# Mutating a minibinder against an S-layer homology domain

Target, an S-layer homology domain-containing protein from Lysinibacillus sphaericus: MASAAGFSDVAGNDHEVAINALADAGIINGYADGSFKPNQTINRGQVVKLLGRYLEAQGQEIPADWNSKQRFNDLPVTAEEELVKYAALAKDAGVFNGSNGNLNASQTMQRQQMAVVLVRAIKE

Starting binder, 67 residues in three helices: MSLYEQIEAHVFSKMLIAGYSVDEASEVAEEFVKLLKKEGLSEEELKEVKEKLKLLEEIFIEWAKEQ

Predicted structure:
Amino acid sequence: MASAAGFSDVAGNDHEVAINALADAGIINGYADGSFKPNQTINRGQVVKLLGRYLEAQGQEIPADWNSKQRFNDLPVTAEEELVKYAALAKDAGVFNGSNGNLNASQTMQRQQMAVVLVRAIKE
Amino acid sequence: MSLYEQIEAHVFSKMLIAGYSVDEASEVAEEFVKLLKKEGLSEEELKEVKEKLKLLEEIFIEWAKEQ
Repeated sequence: MASAAGFSDVAGNDHEVAINALADAGIINGYADGSFKPNQTINRGQVVKLLGRYLEAQGQEIPADWNSKQRFNDLPVTAEEELVKYAALAKDAGVFNGSNGNLNASQTMQRQQMAVVLVRAIKE
Repeated sequence: MSLYEQIEAHVFSKMLIAGYSVDEASEVAEEFVKLLKKEGLSEEELKEVKEKLKLLEEIFIEWAKEQ
């Protein structure tokens, strides 16, 4: 157990070893009072890019029409290239389908939706 | 520890990296396993899921370092 990262509010948690290892590596953080505090929670745009990177690493190709076919009402093809590319890949793979036609990139990714998209991604 | 318990621990770690609290990360990991169990996967398929989760972890860690 890494003493420098031993957060007081996680002692006895089933995942204590993993939490401490991530903290020791500087991947997650604690507060000055020694408690574990969450980082800024990932938003939907960041999730889409991560899932897209994963799908591409698994051998799927960025759709040829990524820059000409708009996949989400709120994401024009002229937006950030990485987001447009990976939104196209993730949607065409059925991994990230959006909400009422929208990506809502800046919205915090809800917990139940995260579980669903992760299952979809690892099944591809 | 069962394969499902191992998978749950892997998802939990990734949710911490993604910025969820301990309680939130536990909820996502439990829901992931609940949904995964409905898929009826074989032991070999579950081992493949573990390997895919390792790739996801690398991608999540790289993202976290950029934050």

The site is largely helical and hydrophobic. Binder helix 1 lies against target I19, L22 and I27, and the following loop meets target T41 and I42. Helix 2 runs along the target from R111 to K123, while helix 3 covers target L50 and Y54.

All structures and binding effects here come from computation, not laboratory measurement. Each step mutates the incumbent, the best binder so far, and is compared with it.

## Step 1: S26E

Binder S26, in helix 2, makes no steady target contact. Does S26E weaken or strengthen the association?

Result: It greatly weakens predicted binding. E26 finds no partner, and contacts with target L22 and T41 are lost elsewhere, along with a backbone hydrogen bond to target I42. Nothing local explains these losses.

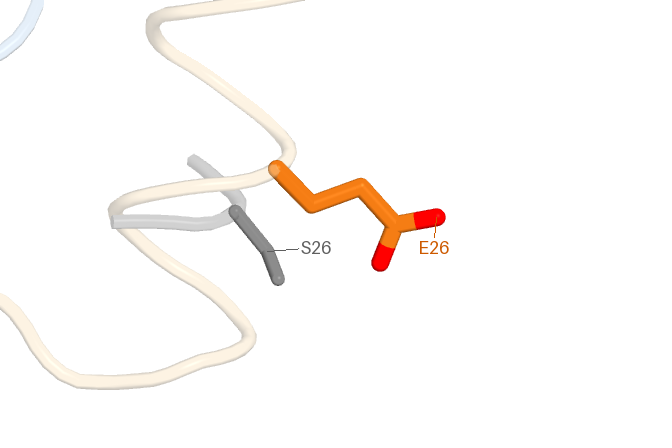
S26E, with no target residue near enough to draw; close-ups show old side chains gray, new ones orange and target residues blue. In every panel, a dashed line is a polar contact in that particular model; a bond that most other predictions lack is treated as absent in the text.

## Step 2: L16A/E31S

Binder L16, in helix 1, packs against target I19, L22 and F36; binder E31, in helix 2, touches target A115. How would binding shift with L16A/E31S?

Result: It would likely weaken sharply, and no reliable complex is predicted. Shrinking leucine may leave a hydrophobic gap, and serine favors helices less than glutamate does, but either mutation could be responsible.

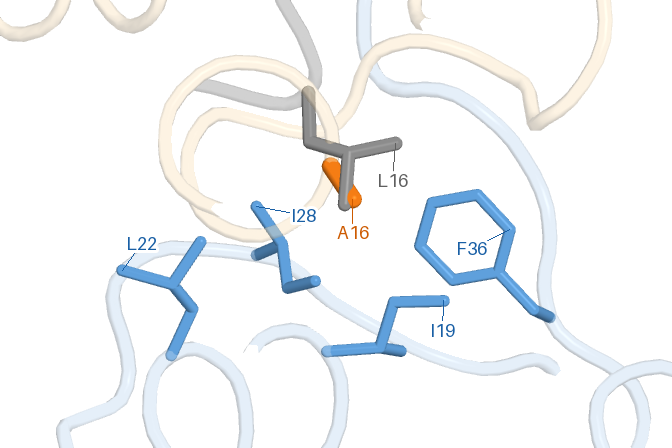
L16A, laid onto the incumbent's pose, with target I19, L22, I28 and F36.

## Step 3: S13A

Binder S13, in helix 1, grazes target A18 and L22. Suppose S13A were present. Would this be a poorer binder?

Result: Yes, a much poorer one in the prediction, with no dependable placement on the target. Only a hydroxyl is removed, and such faint contacts do not explain so large an effect.

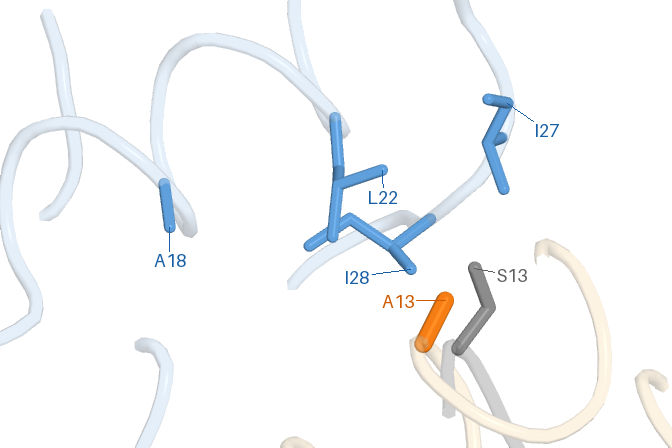
S13A with target A18, L22, I27 and I28.

## Step 4: L16Q/Y20R

Binder L16 rests on target I19, L22 and F36. In the binder's loop, Y20 packs against target T41, I42, R111 and M114 and hydrogen-bonds to the target's M109 backbone. Does L16Q/Y20R weaken or strengthen the association?

Result: Predicted binding is far weaker, and the binder's position becomes uncertain. Glutamine brings a polar amide to a greasy patch, while arginine puts positive charge near target R111. Either could do harm.

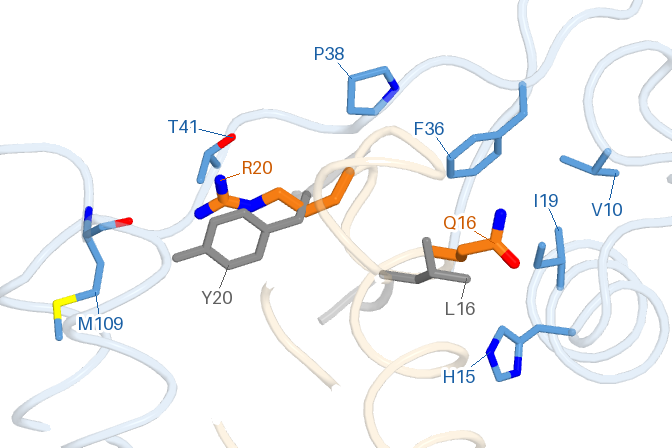
L16Q/Y20R, laid onto the incumbent's pose, with target residues including I19, F36, T41 and M109.

## Step 5: S13T/E58K

Binder S13 only brushes target A18 and L22, and binder E58, in helix 3, has no lasting target contact. How would binding shift with S13T/E58K?

Result: It would probably strengthen, and this variant becomes the incumbent. T13 touches the same residues lightly, K58 has no steady partner, and binder L56 gains contact with target I122. Threonine retains the hydroxyl that alanine lacked, which may matter, but neither mutation can be credited alone.

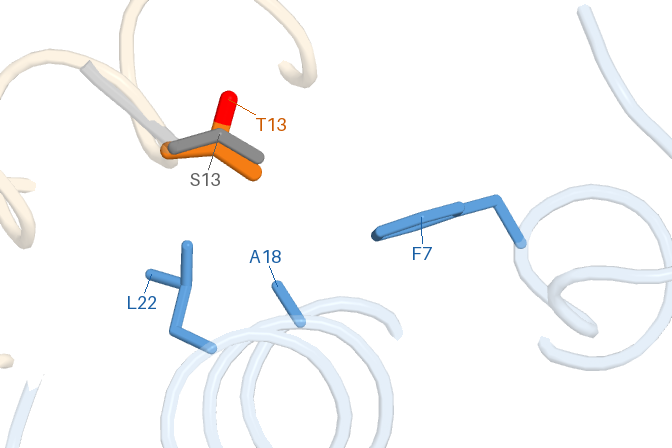
S13T with target F7, A18 and L22.

## Step 6: L35E/L55K

Binder L35, in helix 2, packs against target A115, V116 and V119; binder L55, in helix 3, meets target Y54, A57 and Q58. Would L35E/L55K make a poorer binder?

Result: Yes, a far poorer one is predicted, without a convincing bound arrangement. Both mutations put charges where leucines packed. The cost of stripping water from those charges is a plausible cause, though their shares are unknown.

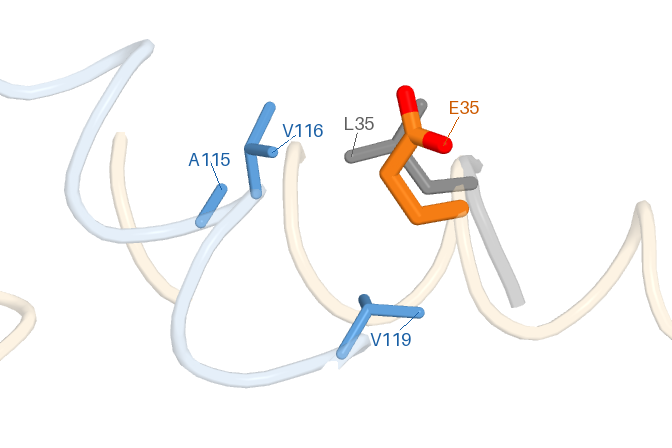
L35E, laid onto the incumbent's pose, with target A115, V116 and V119.

## Step 7: Y20R/K54W

Binder Y20 sits among target T41, I42, M109, R111 and M114, while binder K54, in helix 3, makes no steady contact. Does Y20R/K54W weaken or strengthen the association?

Result: It severely weakens modelled binding, leaving no trustworthy pose. This outcome and step 4 both cast suspicion on losing the tyrosine ring, although Y20R appears only alongside other mutations.

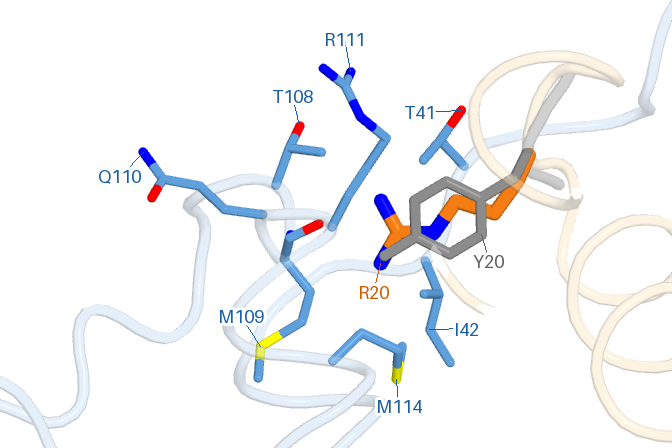
Y20R, laid onto the incumbent's pose, with target residues including T41, I42, M109, R111 and M114.

## Step 8: F32W

Binder F32, in helix 2, packs against target L118, V119 and I122. How would binding shift with F32W?

Result: It would likely weaken greatly; the prediction settles on no reliable complex. Tryptophan is also aromatic, but its larger ring system may not fit the space that phenylalanine fills.

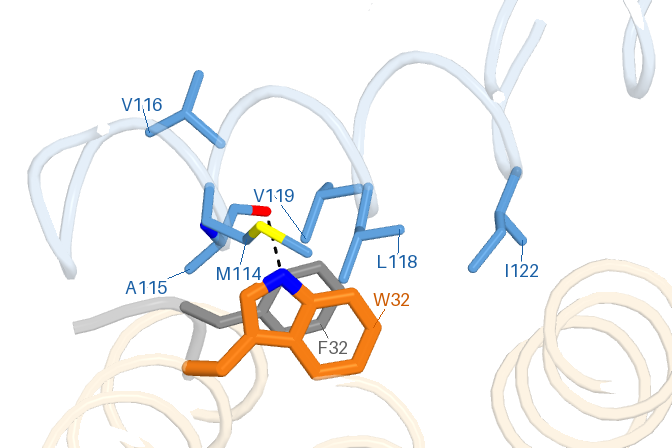
F32W with target residues including L118, V119 and I122.

## Step 9: S26E

Binder S26 still lacks a steady target contact in the incumbent, which carries S13T/E58K. Suppose S26E were added. Would this be a poorer binder?

Result: No, it is predicted to be a better one, and it becomes the incumbent. E26 hydrogen-bonds to target N13, while binder L56 loses contact with target I122. The contrast with step 1 suggests that glutamate helps only when the rest of the binder positions it to reach a partner.

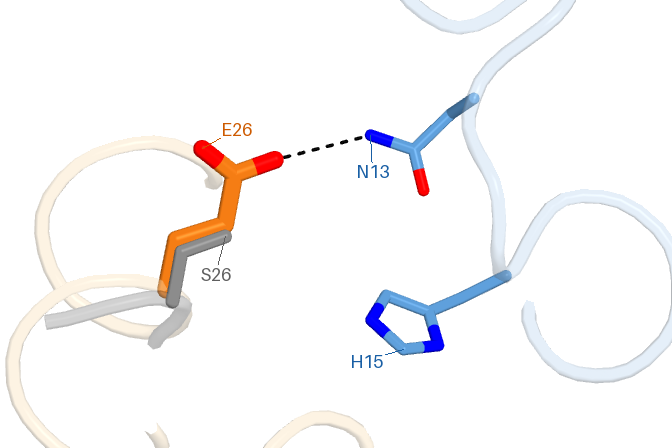
S26E with target N13 and H15.

## Step 10: A18E

Binder A18, at the end of helix 1, packs against target I42, and their backbones share a hydrogen bond. Does A18E weaken or strengthen the association?

Result: It weakens predicted binding drastically, and the binder has no clear placement. Where backbones approach this closely, there is probably little room for a long, charged side chain.

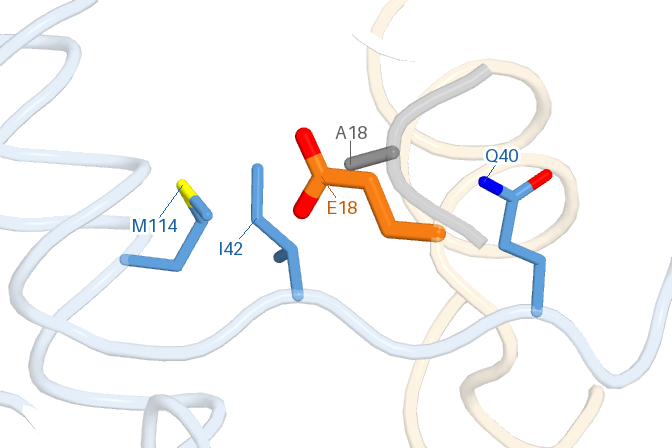
A18E with target Q40, I42 and M114.

## Step 11: K14I

Binder K14, in helix 1, has no persistent target contact. How would binding shift with K14I?

Result: It would probably strengthen, making this the incumbent. I14 just reaches target L118. Binder L16 gains target L22 and loses I28, and binder E26 packs against target H15. Binder M15 loses target L118, and binder E24 loses its salt bridge to target R111. A nonpolar side chain may suit this hydrophobic neighborhood better, though the direct contact is slight.

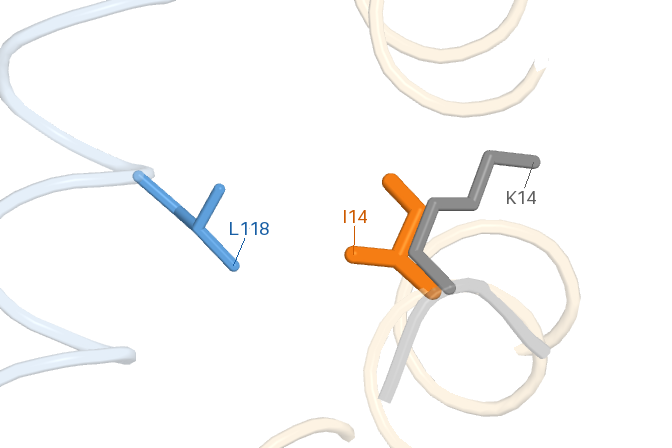
K14I with target L118.

## Step 12: L16V

Binder L16 now packs against target L22 and F36. Would L16V make a poorer binder?

Result: No, predicted binding is about as good as before, so the incumbent stays. V16 keeps both contacts and adds target I28, while binder M15 gains target R111. Valine seemingly preserves enough hydrophobic bulk, which alanine and glutamine may have lacked in their double mutants.

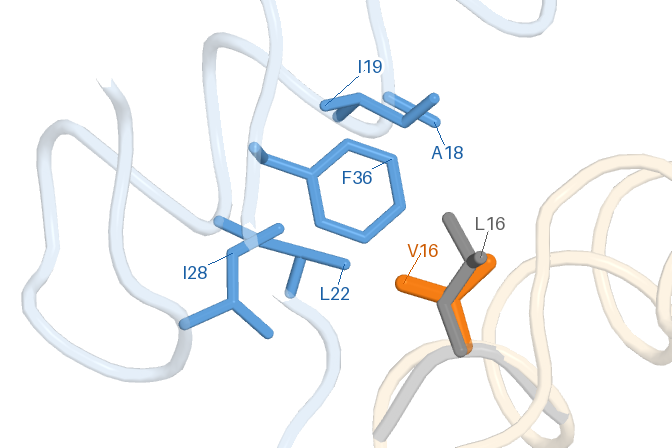
L16V with target residues including L22, I28 and F36.

## Step 13: E27Q

Binder E27, in helix 2, packs against target R111 and forms a salt bridge with it. Does E27Q weaken or strengthen the association?

Result: It does neither appreciably in the prediction, and E27 is retained. Q27 hydrogen-bonds to the same arginine, suggesting that a neutral polar partner can stand in for the charge.

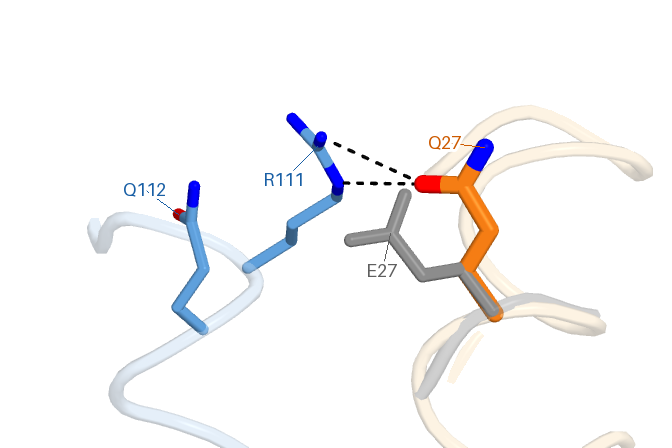
E27Q with target R111 and Q112.

## Step 14: E31Y/F60L

Binder E31 touches target A115, and binder F60, in helix 3, packs against target L50 and M114. How would binding shift with E31Y/F60L?

Result: It would likely weaken a great deal. Y31 contacts target Q112 and A115, but L60 keeps only target L50, and binder Y20 stops packing against target R111. Leucine may underfill the site, or tyrosine may displace helix 2; the pair cannot distinguish these explanations.

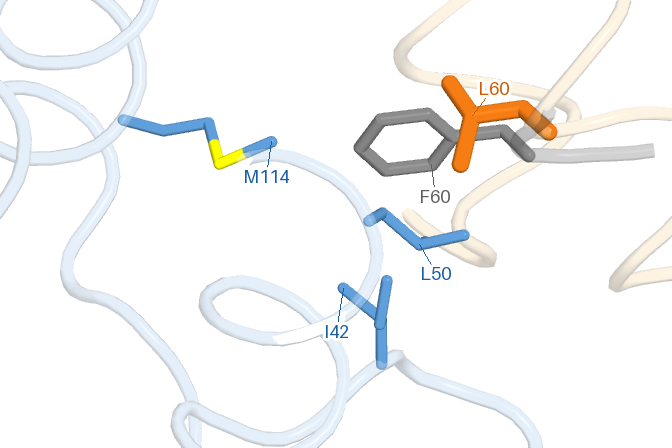
F60L with target I42, L50 and M114.

## Step 15: F12M

Binder F12, in helix 1, lies against target H15. Suppose F12M were present. Would this be a poorer binder?

Result: No, it is expected to bind about as well, and the incumbent stands. M12 keeps the contact, and binder E26 regains a hydrogen bond to target N13. Nonpolar packing here apparently needs no aromatic ring.

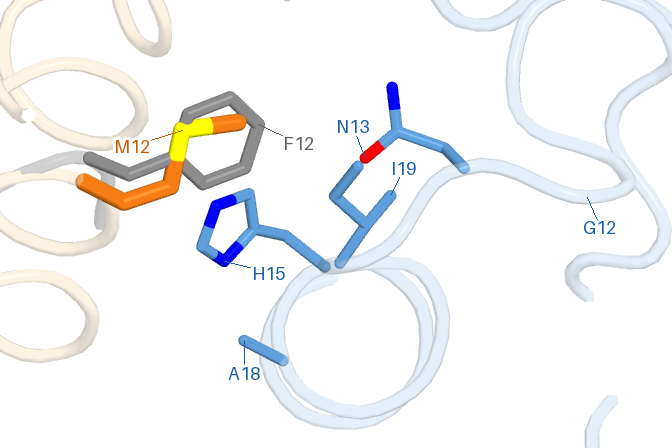
F12M with target residues including N13, H15 and I19.

## Step 16: G19K

Binder G19, in the loop, hydrogen-bonds through its backbone to target T41. Does G19K weaken or strengthen the association?

Result: Neither; computed binding is much the same, and glycine stays. K19 preserves that bond, packs against target Q40 and hydrogen-bonds to the target's I27 backbone. Binder F60 gains target I42. The new contacts may only offset the cost of immobilizing a flexible lysine.

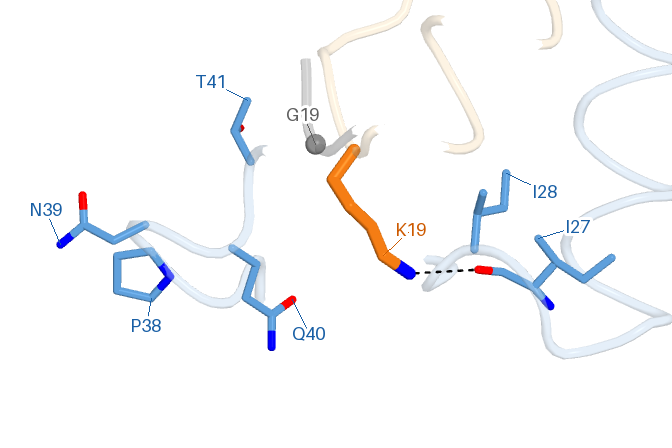
G19K with target residues including I27, Q40 and T41.

## Step 17: M15Y

Binder M15, in helix 1, packs against target M114. How would binding shift with M15Y?

Result: It would probably not shift, so the mutation is not kept. Y15 packs against target R111, M114 and L118 and hydrogen-bonds to the target backbone at R111 and A115. Binder Y20 trades target I42 for Q110, binder V22 gains target I19, and binder E27 and V28 stop packing against target R111. Gains and losses appear to cancel.

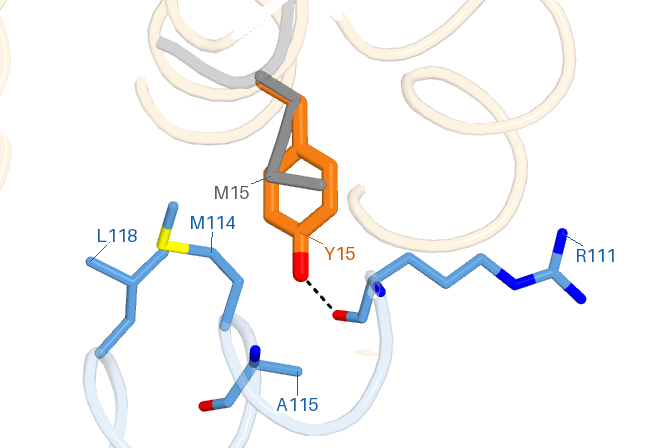
M15Y with target R111, M114, A115 and L118.

## Step 18: E8M

Binder E8, in helix 1, makes no steady target contact. Would E8M make a poorer binder?

Result: No, the prediction is about as good as before, and the incumbent remains. M8 also finds no partner, so this position probably contributes little to the interface.

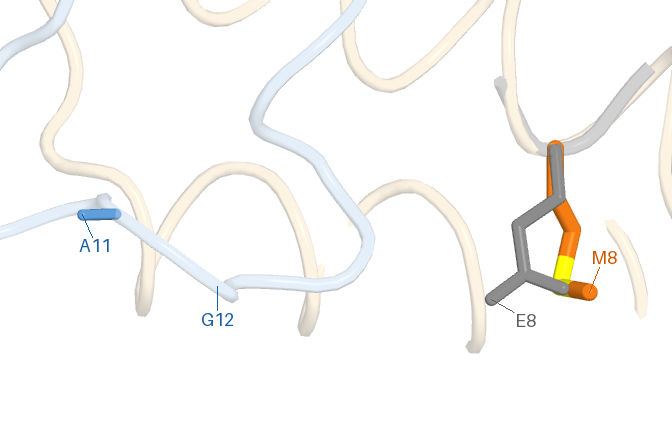
E8M with target A11 and G12.

## Step 19: A9H/I17T

In binder helix 1, A9 has no steady target contact, while I17 packs against target L22 and I27. Does A9H/I17T weaken or strengthen the association?

Result: Predicted binding is essentially unchanged, and the pair is not adopted. H9 packs against and hydrogen-bonds to target H15, while T17 keeps only target L22. Binder M15 and E24 gain packing and a salt bridge, respectively, with target R111, and binder F60 gains target I42. These additions may balance the lost hydrophobic contact.

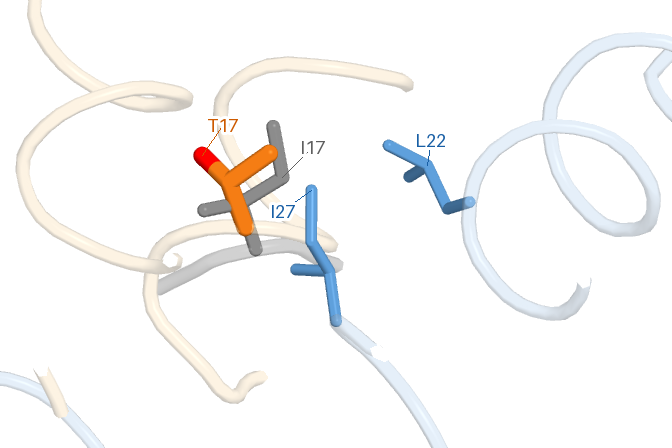
I17T with target L22 and I27.

## The overall best design

The best binder carries S13T/K14I/S26E/E58K. It is predicted to bind far better than the start, with a confidently modelled interface.

Final sequence: MSLYEQIEAHVFTIMLIAGYSVDEAEEVAEEFVKLLKKEGLSEEELKEVKEKLKLLEKIFIEWAKEQ

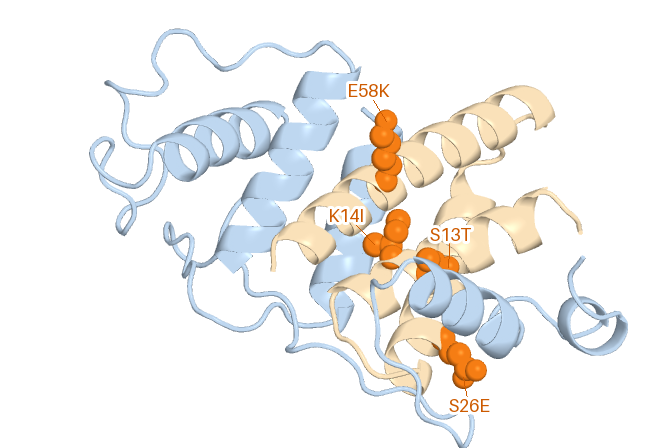
The final complex, with the target pale blue, the binder pale orange and side chains that differ from the start as orange spheres.

## What this target wants

The predictions favor well-fitted hydrophobic packing: binder F32 against target L118, V119 and I122, leucine or valine at binder 16 against target L22 and F36, and a small A18 where the binder backbone meets target I42. They also favor retaining binder Y20, L35, L55 and F60, though that evidence comes from double mutants. Binder I59 and W63 cover target L50 but are untested.

At the edges, the predictions favor a nonpolar isoleucine at binder 14 and the T13/K58 pair. With that pair present, they favor binder E26, which ends up hydrogen-bonded to target H15. Target R111 accepts either glutamate or glutamine at binder 27, and binder positions 8, 12, 15 and 19 tolerate the substitutions tried.

The predictions argue against tryptophan at binder 32, glutamate at 18, alanine at 13 and, less certainly, charged or polar replacements for the packed leucines and Y20. Extra contacts alone do not ensure stronger predicted binding.